The nanobody covered a largely helical face of the anti-sigmaB factor antagonist from Bacillaceae, a surface mixing hydrophobic and acidic side chains. All structures and outcomes here came from a structure prediction model, and none was verified experimentally.

Target sequence: MFLYELAKNGQNVDVYFKGDLDIEATEAMEAMFQEIRCFHTVSFDLSAVPFVDSTGIGLLVHFIDALKEDGKQVMIFGIQPEVNEVFRIVQLEEILGVPMFCQSRGDQLE

Starting nanobody sequence: QVQLVESGGGLVQAGGSLRLACIASGRISSSNPMAWFRQAPGKEREFVAAIIFRGLFQYYGESVKGRFTISRDNAKNTVYLQMNRLKPEDTAVYFCAALRPGSFSFFKAEKYAFWGQGTQVTVSS

Here is the predicted structure of the unmutated complex.
């Protein structure tokens, strides 16, 4: 089961994903999209996302693109090694043009 | 106002090929997901293929994977479906569709807001 939690702070929102990023994430992403439309900066934390498949990539790509078209700043943190391998193979950071990090925001520069 | 017009359907022998085209007019972003669905008489509408993010990602239904190829010409705002090694079971009306803004389930027909009128594909044995 795919879930999300929001941590709101002014015009910023941190989104914490939990579960596999695949076809079952679709309903959660649709609901979340409506909830975060009012924020300017959105950071996603994938530290609880252990797996992504090709459908999950498509969902994420379309979702991030829609946020960027809406004028938002987007960043992605906490990418696990196995998921990062998939992201590197498809060159997701270059395609989306958003910062992506394996470490959480607090641990990024240790 | 968005219009989708399919073409390229027809009668073909089993093992043959057809290429469908879907020309979009109106305000559809090139990054908006577009898809082909098909419906045989007496059956539910079936997902065939989708193309998203300016043509960079393609997805296929299991019954057509390896035989069909979806592609997009962004300059012409046209989506194609190349259908190879056609089988009688591929006989259906094929519909082009564009995803409703704010939806992300690009494989579910009910999430599509804009539809073409369909083009008949008939595969004889």
């Amino acid at each position: 089961m795919f879930l999300y939690e929001l941590a709101k702070n002014g015009q910023n929102v941190d989104v914490y994903f939990k579960g596999d990023l695949d076809i079952e994430a679709t309903e959660a992403m649709e609901a979340m999209f409506q909830e975060i439309r009012c924020f300017h900066t959105v950071s996603f934390d994938l530290s609880a996302v252990p797996f992504v498949d090709s459908t999950g990539i498509g969902l994420l790509v379309h979702f991030i693109d829609a946020l960027k078209e809406d004028g938002k700043q987007v960043m992605i943190f906490g990418i696990q090694p196995e998921v990062n391998e998939v992201f590197r193979i498809v060159q997701l950071e270059e395609i989306l043009g958003v910062p992506m990090f394996c470490q959480s925001r607090g641990d990024q520069l240790e | 106002q968005v219009q989708l017009v399919e073409s390229g359907g027809g009668l073909v022998q089993a093992g043959g090929s057809l290429r469908l085209a879907c020309i979009a007019s109106g305000r559809i972003s090139s990054s908006n997901p577009m898809a082909w669905f098909r419906q045989a008489p007496g059956k539910e509408r079936e997902f065939v293929a989708a193309i998203i993010f300016r043509g960079l990602f393609q997805y296929y239904g299991e019954s057509v994977k390896g035989r069909f190829t979806i592609s997009r010409d962004n300059a012409k705002n046209t989506v194609y479906l190349q259908m190879n090694r056609l089988k009688p079971e591929d006989t259906a009306v094929y519909f082009c569709a564009a995803l409703r803004p704010g939806s992300f389930s690009f494989f579910k027909a009910e999430k599509y807001a804009f539809w073409g009128q369909g083009t008949q594909v008939t595969v004889s044995s």

Numbering ran sequentially along each chain, without an antibody scheme. Initially, the binder's CDR1 reached target His62, Asp65 and Glu69, its CDR2 lay along target Ser54 to Asp65 and reached Ile95, and its CDR3 set three phenylalanines against the helices bearing target Ile23, Phe33 and Leu59. At each step, a script mutated the template, the best nanobody so far, and the variant was compared with it.

In step 1, Ser29→Asn + Phe53→Lys ranked about the same, and the template was kept. In CDR2, Phe53 had rested against target Val61, Asp65, Ile95 and Leu96. Lysine lost Leu96 but added a salt bridge to Asp65 and a hydrogen bond to the Ile95 backbone. In CDR1, Asn29 gave up serine's faint contact with target Glu69, and binder Ser31 lost its hydrogen bond to Asp65. Gains and losses may have cancelled.

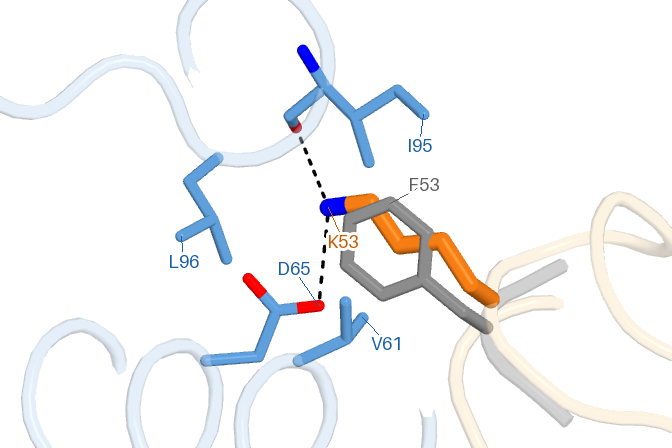
Phe53→Lys beside target Val61, Asp65, Ile95 and Leu96, with the old side chain gray, the new one orange and target residues blue. These views use one predicted model apiece and draw its polar contacts as dashes; a bond that most other predictions lack is treated as absent in the text.

Step 2, Arg54→Pro + Phe104→Leu, ranked far worse and was discarded. The model could no longer place the binder reliably. Arg54 in CDR2 had formed a salt bridge with target Asp65, while Phe104 in CDR3 had nestled among target Glu30, Phe33, His62, Phe63 and Ala66. Proline removes the charge and leucine the aromatic ring, and either could have been responsible.

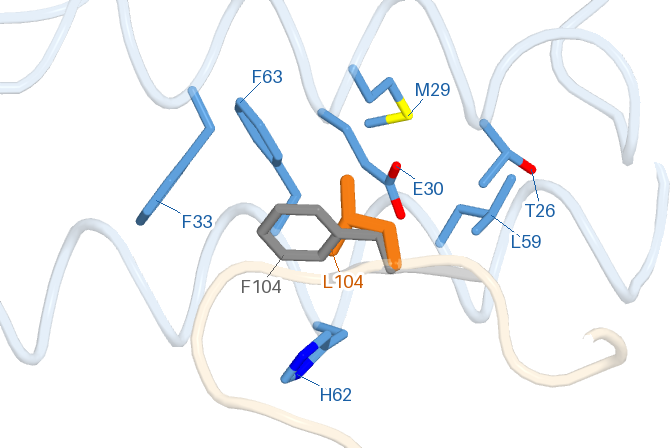
Phe104→Leu, laid onto the template's pose, near target Met29, Glu30, Phe33, His62 and Phe63.

Leu56→Arg, in step 3, left predicted binding essentially unchanged and was not adopted. This CDR2 leucine had only grazed target Ile95, whereas the longer arginine lay against it. Binder Arg54 gained a salt bridge to target Glu69, but Phe104 lost contact with target Ala66.

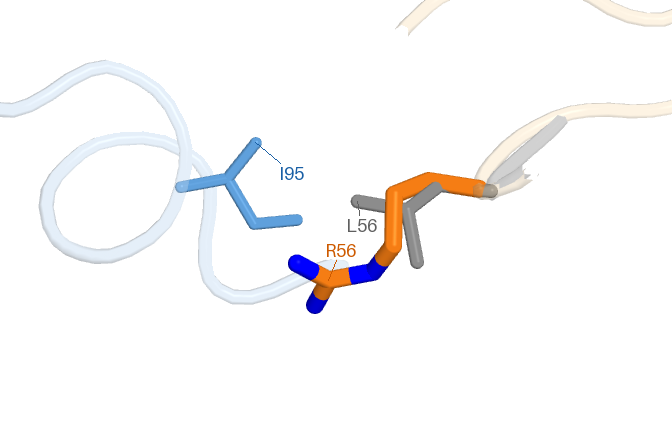
Leu56→Arg beside target Ile95.

With Ser105→Asp in step 4, computed binding went up, and the variant became the template. The backbone of this CDR3 serine had hydrogen-bonded to target Glu30; aspartate instead sat against target Thr26. Binder Phe104 lost its contact with target Ala66. These contacts did not readily explain the gain, especially with an acid placed near Glu30.

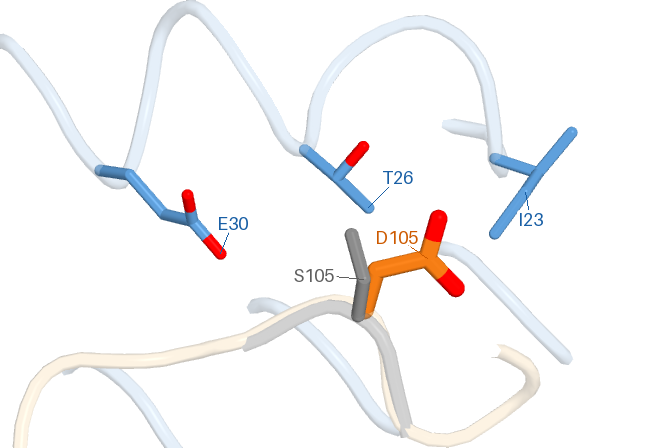
Ser105→Asp near target Ile23, Thr26 and Glu30.

Step 5, Phe104→Tyr + Asp105→Ser, gave a far poorer predicted binder and was dropped. No dependable binding mode emerged. In the template, Phe104 lay among target Met29, Glu30, Phe33, His62 and Phe63, and Asp105 touched Thr26. Since serine had been compatible with the starting pose, suspicion fell on tyrosine's hydroxyl in a mostly nonpolar pocket, although it was not tested alone.

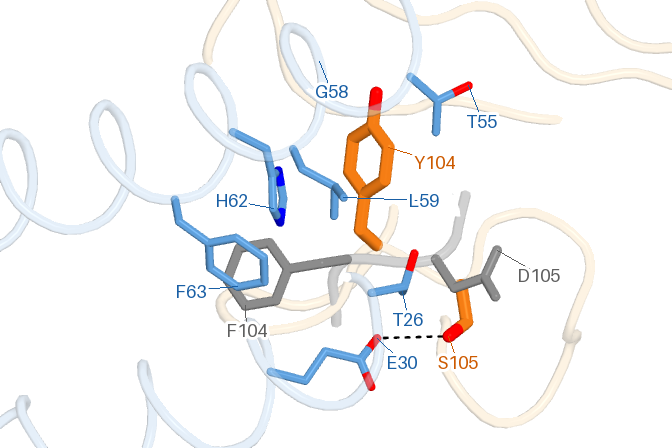
Phe104→Tyr + Asp105→Ser near target Thr26, Glu30, Leu59, His62 and Phe63.

After Asn32→Tyr in step 6, predicted binding was much weaker, so the template stood. This CDR1 asparagine had merely brushed target His62, yet with tyrosine the binder's placement became uncertain. So light a contact did not explain the loss; the large ring may have crowded the interface or reshaped the loop.

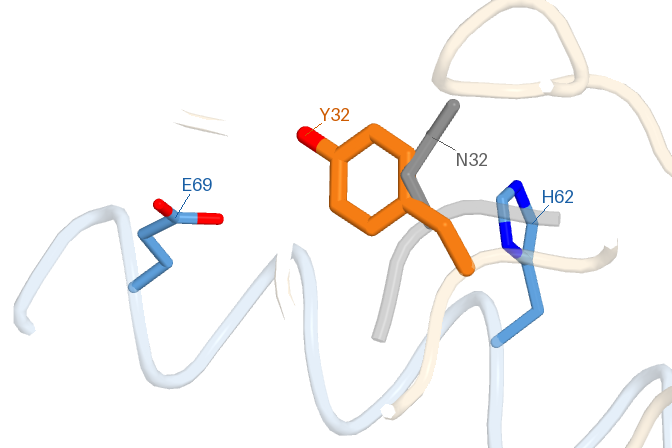
Asn32→Tyr near target His62 and Glu69.

In step 7, Ser29→Asn + Gly102→Ile ranked far worse and was rejected. The modelled complex was unreliable. Binder Ser29 had by now been hydrogen-bonding to target Glu69, and Gly102 in CDR3 had skirted target Glu30 and Phe33. Asn29 had been accommodated in step 1, on the earlier template, which pointed tentatively to the bulky, branched isoleucine.

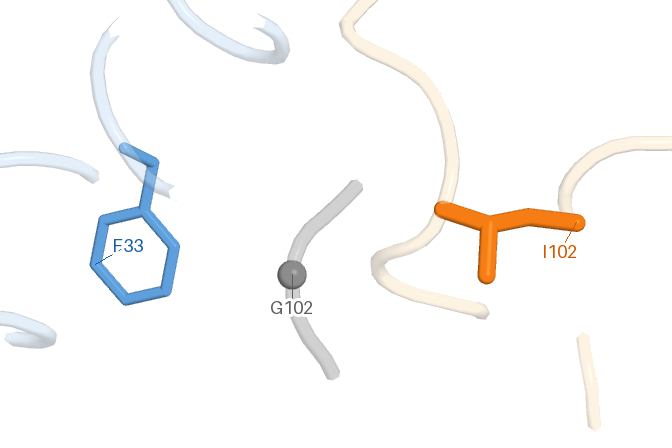
Gly102→Ile, laid onto the template's pose, beside target Phe33.

Computed binding went down sharply with Ser29→Arg + Gly102→Ser in step 8, and neither mutation was kept. The model found no trustworthy arrangement, although arginine might have been expected to suit target Glu69. Position 102 may have needed glycine's small size or backbone freedom near target Phe33, but both of its replacements came with a mutation at position 29.

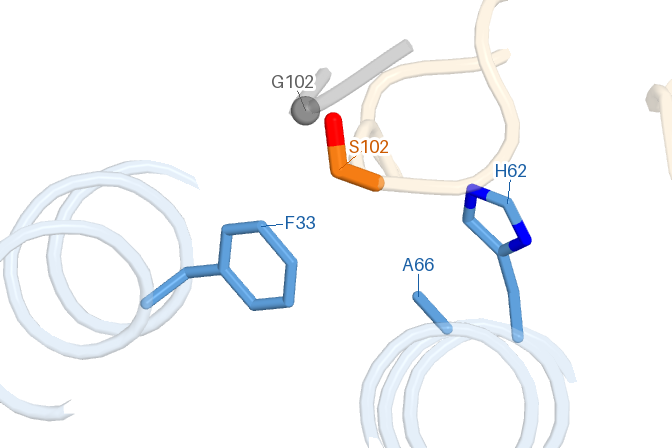
Gly102→Ser, laid onto the template's pose, near target Phe33, His62 and Ala66.

Step 9, Pro33→Ile + Tyr59→Trp, produced a much poorer predicted binder and was set aside. Its position on the target was unresolved. Pro33 in CDR1 had leaned on target His62, while Tyr59 in CDR2 had covered target Ser54, Thr55 and Gly58, hydrogen-bonding to the backbone of Ser54 and Gly58. The pair removed both proline's rigidity and tyrosine's hydroxyl, and this step could not separate their effects.

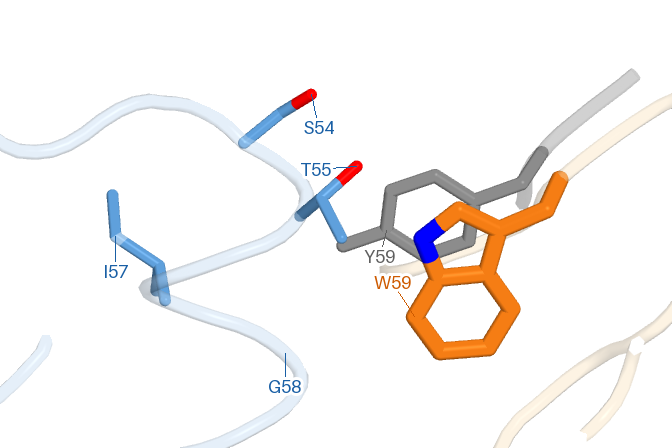
Tyr59→Trp near target Ser54, Thr55, Ile57 and Gly58.

Phe106→Pro, in step 10, ranked far worse, leaving the template in place. The CDR3 phenylalanine had made a hydrophobic contact with target Leu59, and the proline variant could not be docked with confidence. Proline probably failed to fill that space, and may also have bent the loop.

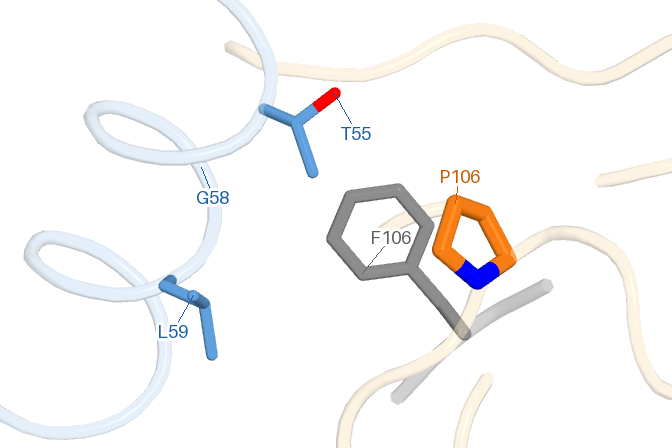
Phe106→Pro near target Thr55, Gly58 and Leu59.

For Phe104→Trp in step 11, predicted binding was much weaker, and the mutation was discarded. No reliable pose remained. The larger indole presumably did not fit between target Met29, Phe33, His62 and Phe63. Together with the leucine and tyrosine variants, this suggested a pocket closely matched to phenylalanine.

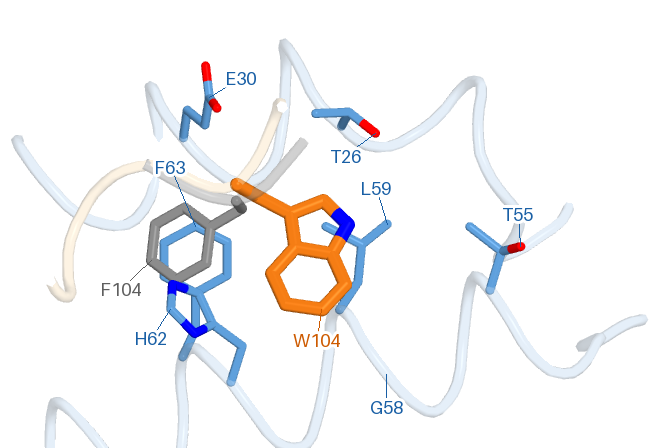
Phe104→Trp near target Thr26, Glu30, Leu59, His62 and Phe63.

In step 12, Ser103→Thr sent computed binding far down and was not retained. This CDR3 serine had hydrogen-bonded through its backbone to target His62. Threonine could in principle do the same, yet the pose became doubtful, perhaps because its extra methyl group crowded or strained the loop.

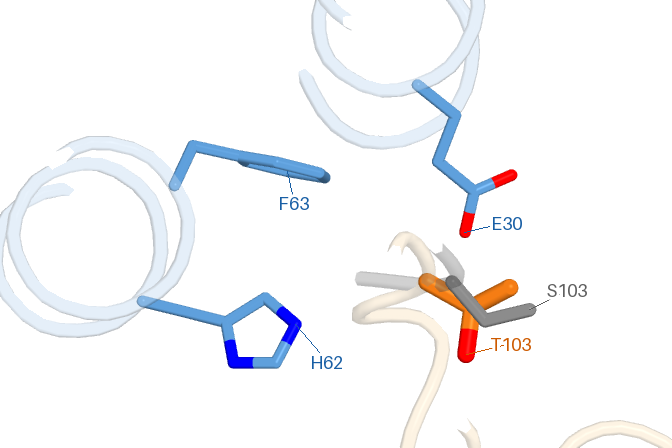
Ser103→Thr near target Glu30, His62 and Phe63.

Step 13, Phe53→Gly + Leu56→Arg, ranked better and became the template. Glycine kept only faint contact with target Val61 and Asp65, while Arg56 lay against target Ile95, as leucine had. Binder Arg54 gained a hydrogen bond to the Ile95 backbone, Leu99 met target His62, and Ser31 traded its hydrogen bond to Asp65 for a packing contact. Removing the ring may have let CDR2 settle differently. Arg56 alone had been neutral on the starting design, but Gly53 was never isolated, so the gain belonged to the pair.

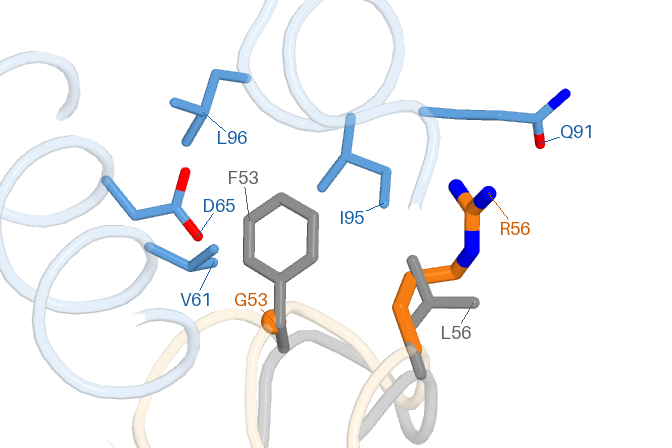
Phe53→Gly + Leu56→Arg near target Val61, Asp65, Gln91, Ile95 and Leu96.

Ile52→Val, in step 14, made no clear difference to predicted binding and was not carried forward. The shorter CDR2 side chain still touched target Gly58, although binder Tyr59 no longer packed there. Either branched hydrophobic residue seemed adequate.

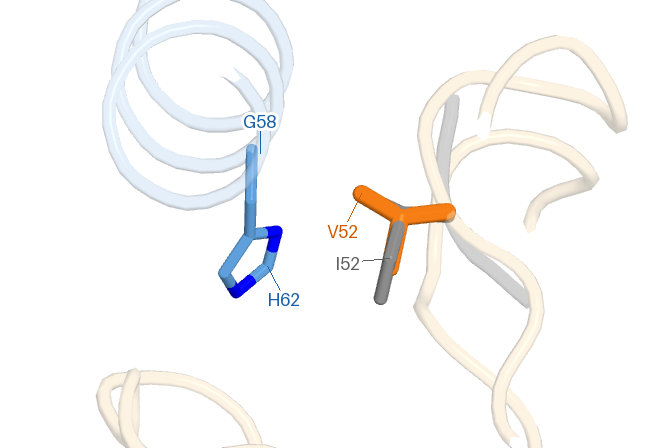
Ile52→Val near target Gly58 and His62.

With Asp105→Tyr in step 15, the design ranked far worse, and aspartate was retained. Tyrosine extended the contact from target Thr26 to Glu27 and Glu30, but binder Tyr59 and Phe106 both lost their packing against target Gly58. The ring may have gained peripheral contact at the cost of the central fit.

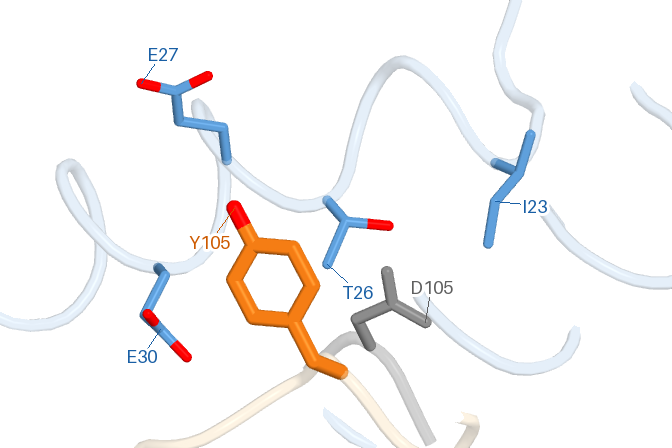
Asp105→Tyr near target Ile23, Thr26, Glu27 and Glu30.

In step 16, Tyr59→Trp was a poorer predicted binder and was rejected. Tryptophan still covered target Ser54, Thr55 and Gly58, but the hydrogen bonds to their backbone were gone, probably for lack of the hydroxyl. Binder Phe106 also lost contact with Gly58. The milder decline hinted that Pro33→Ile had contributed in step 9, although the templates differed.

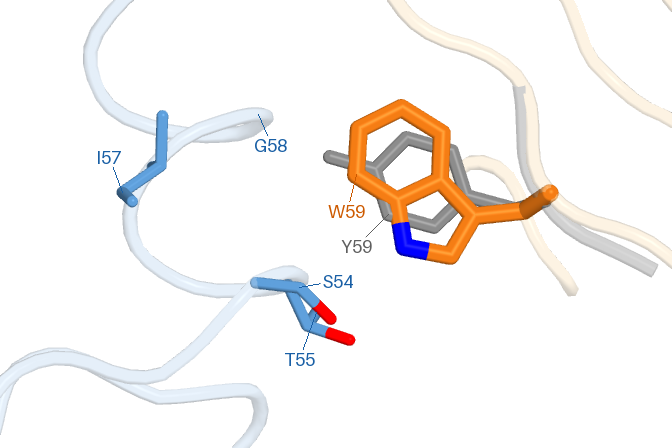
Tyr59→Trp near target Ser54, Thr55, Ile57 and Gly58.

The best design overall came from step 13 and carried Phe53→Gly + Leu56→Arg + Ser105→Asp. It ranked far better than the start, and its interface was predicted with confidence.

Final nanobody sequence: QVQLVESGGGLVQAGGSLRLACIASGRISSSNPMAWFRQAPGKEREFVAAIIGRGRFQYYGESVKGRFTISRDNAKNTVYLQMNRLKPEDTAVYFCAALRPGSFDFFKAEKYAFWGQGTQVTVSS

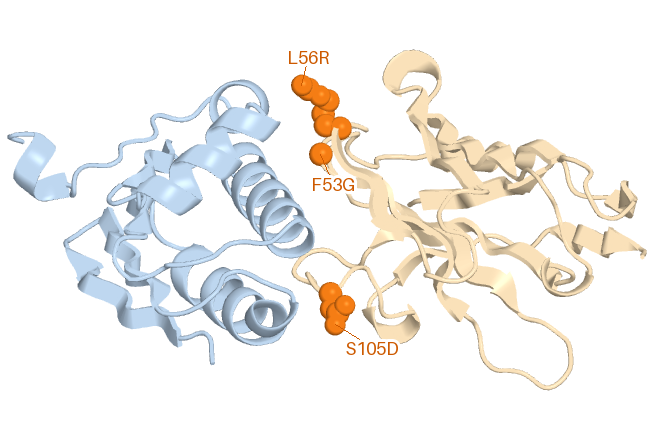
The final complex, with the target pale blue, the binder pale orange and side chains that differ from the start as orange spheres.

On this target, the predictions favored a closely fitted aromatic core: binder Phe104 in the pocket of target Met29, Phe33, His62 and Phe63, Phe106 over target Gly58 and Leu59, and Tyr59 hydrogen-bonding to the target backbone. Binder Phe57 and Phe107 added hydrophobic contacts but were never varied. Polar partners served the target's acids, with binder Arg54 at Asp65, Lys111 at Glu30, and Ser29 and Ser31 at Glu69. The model preferred aspartate at binder position 105 and glycine at 53 paired with arginine at 56, and accepted isoleucine or valine at 52. It disfavored larger side chains at binder positions 32, 59 and 103 to 105, proline at 106 and, less certainly, replacing Pro33, Arg54 or Gly102.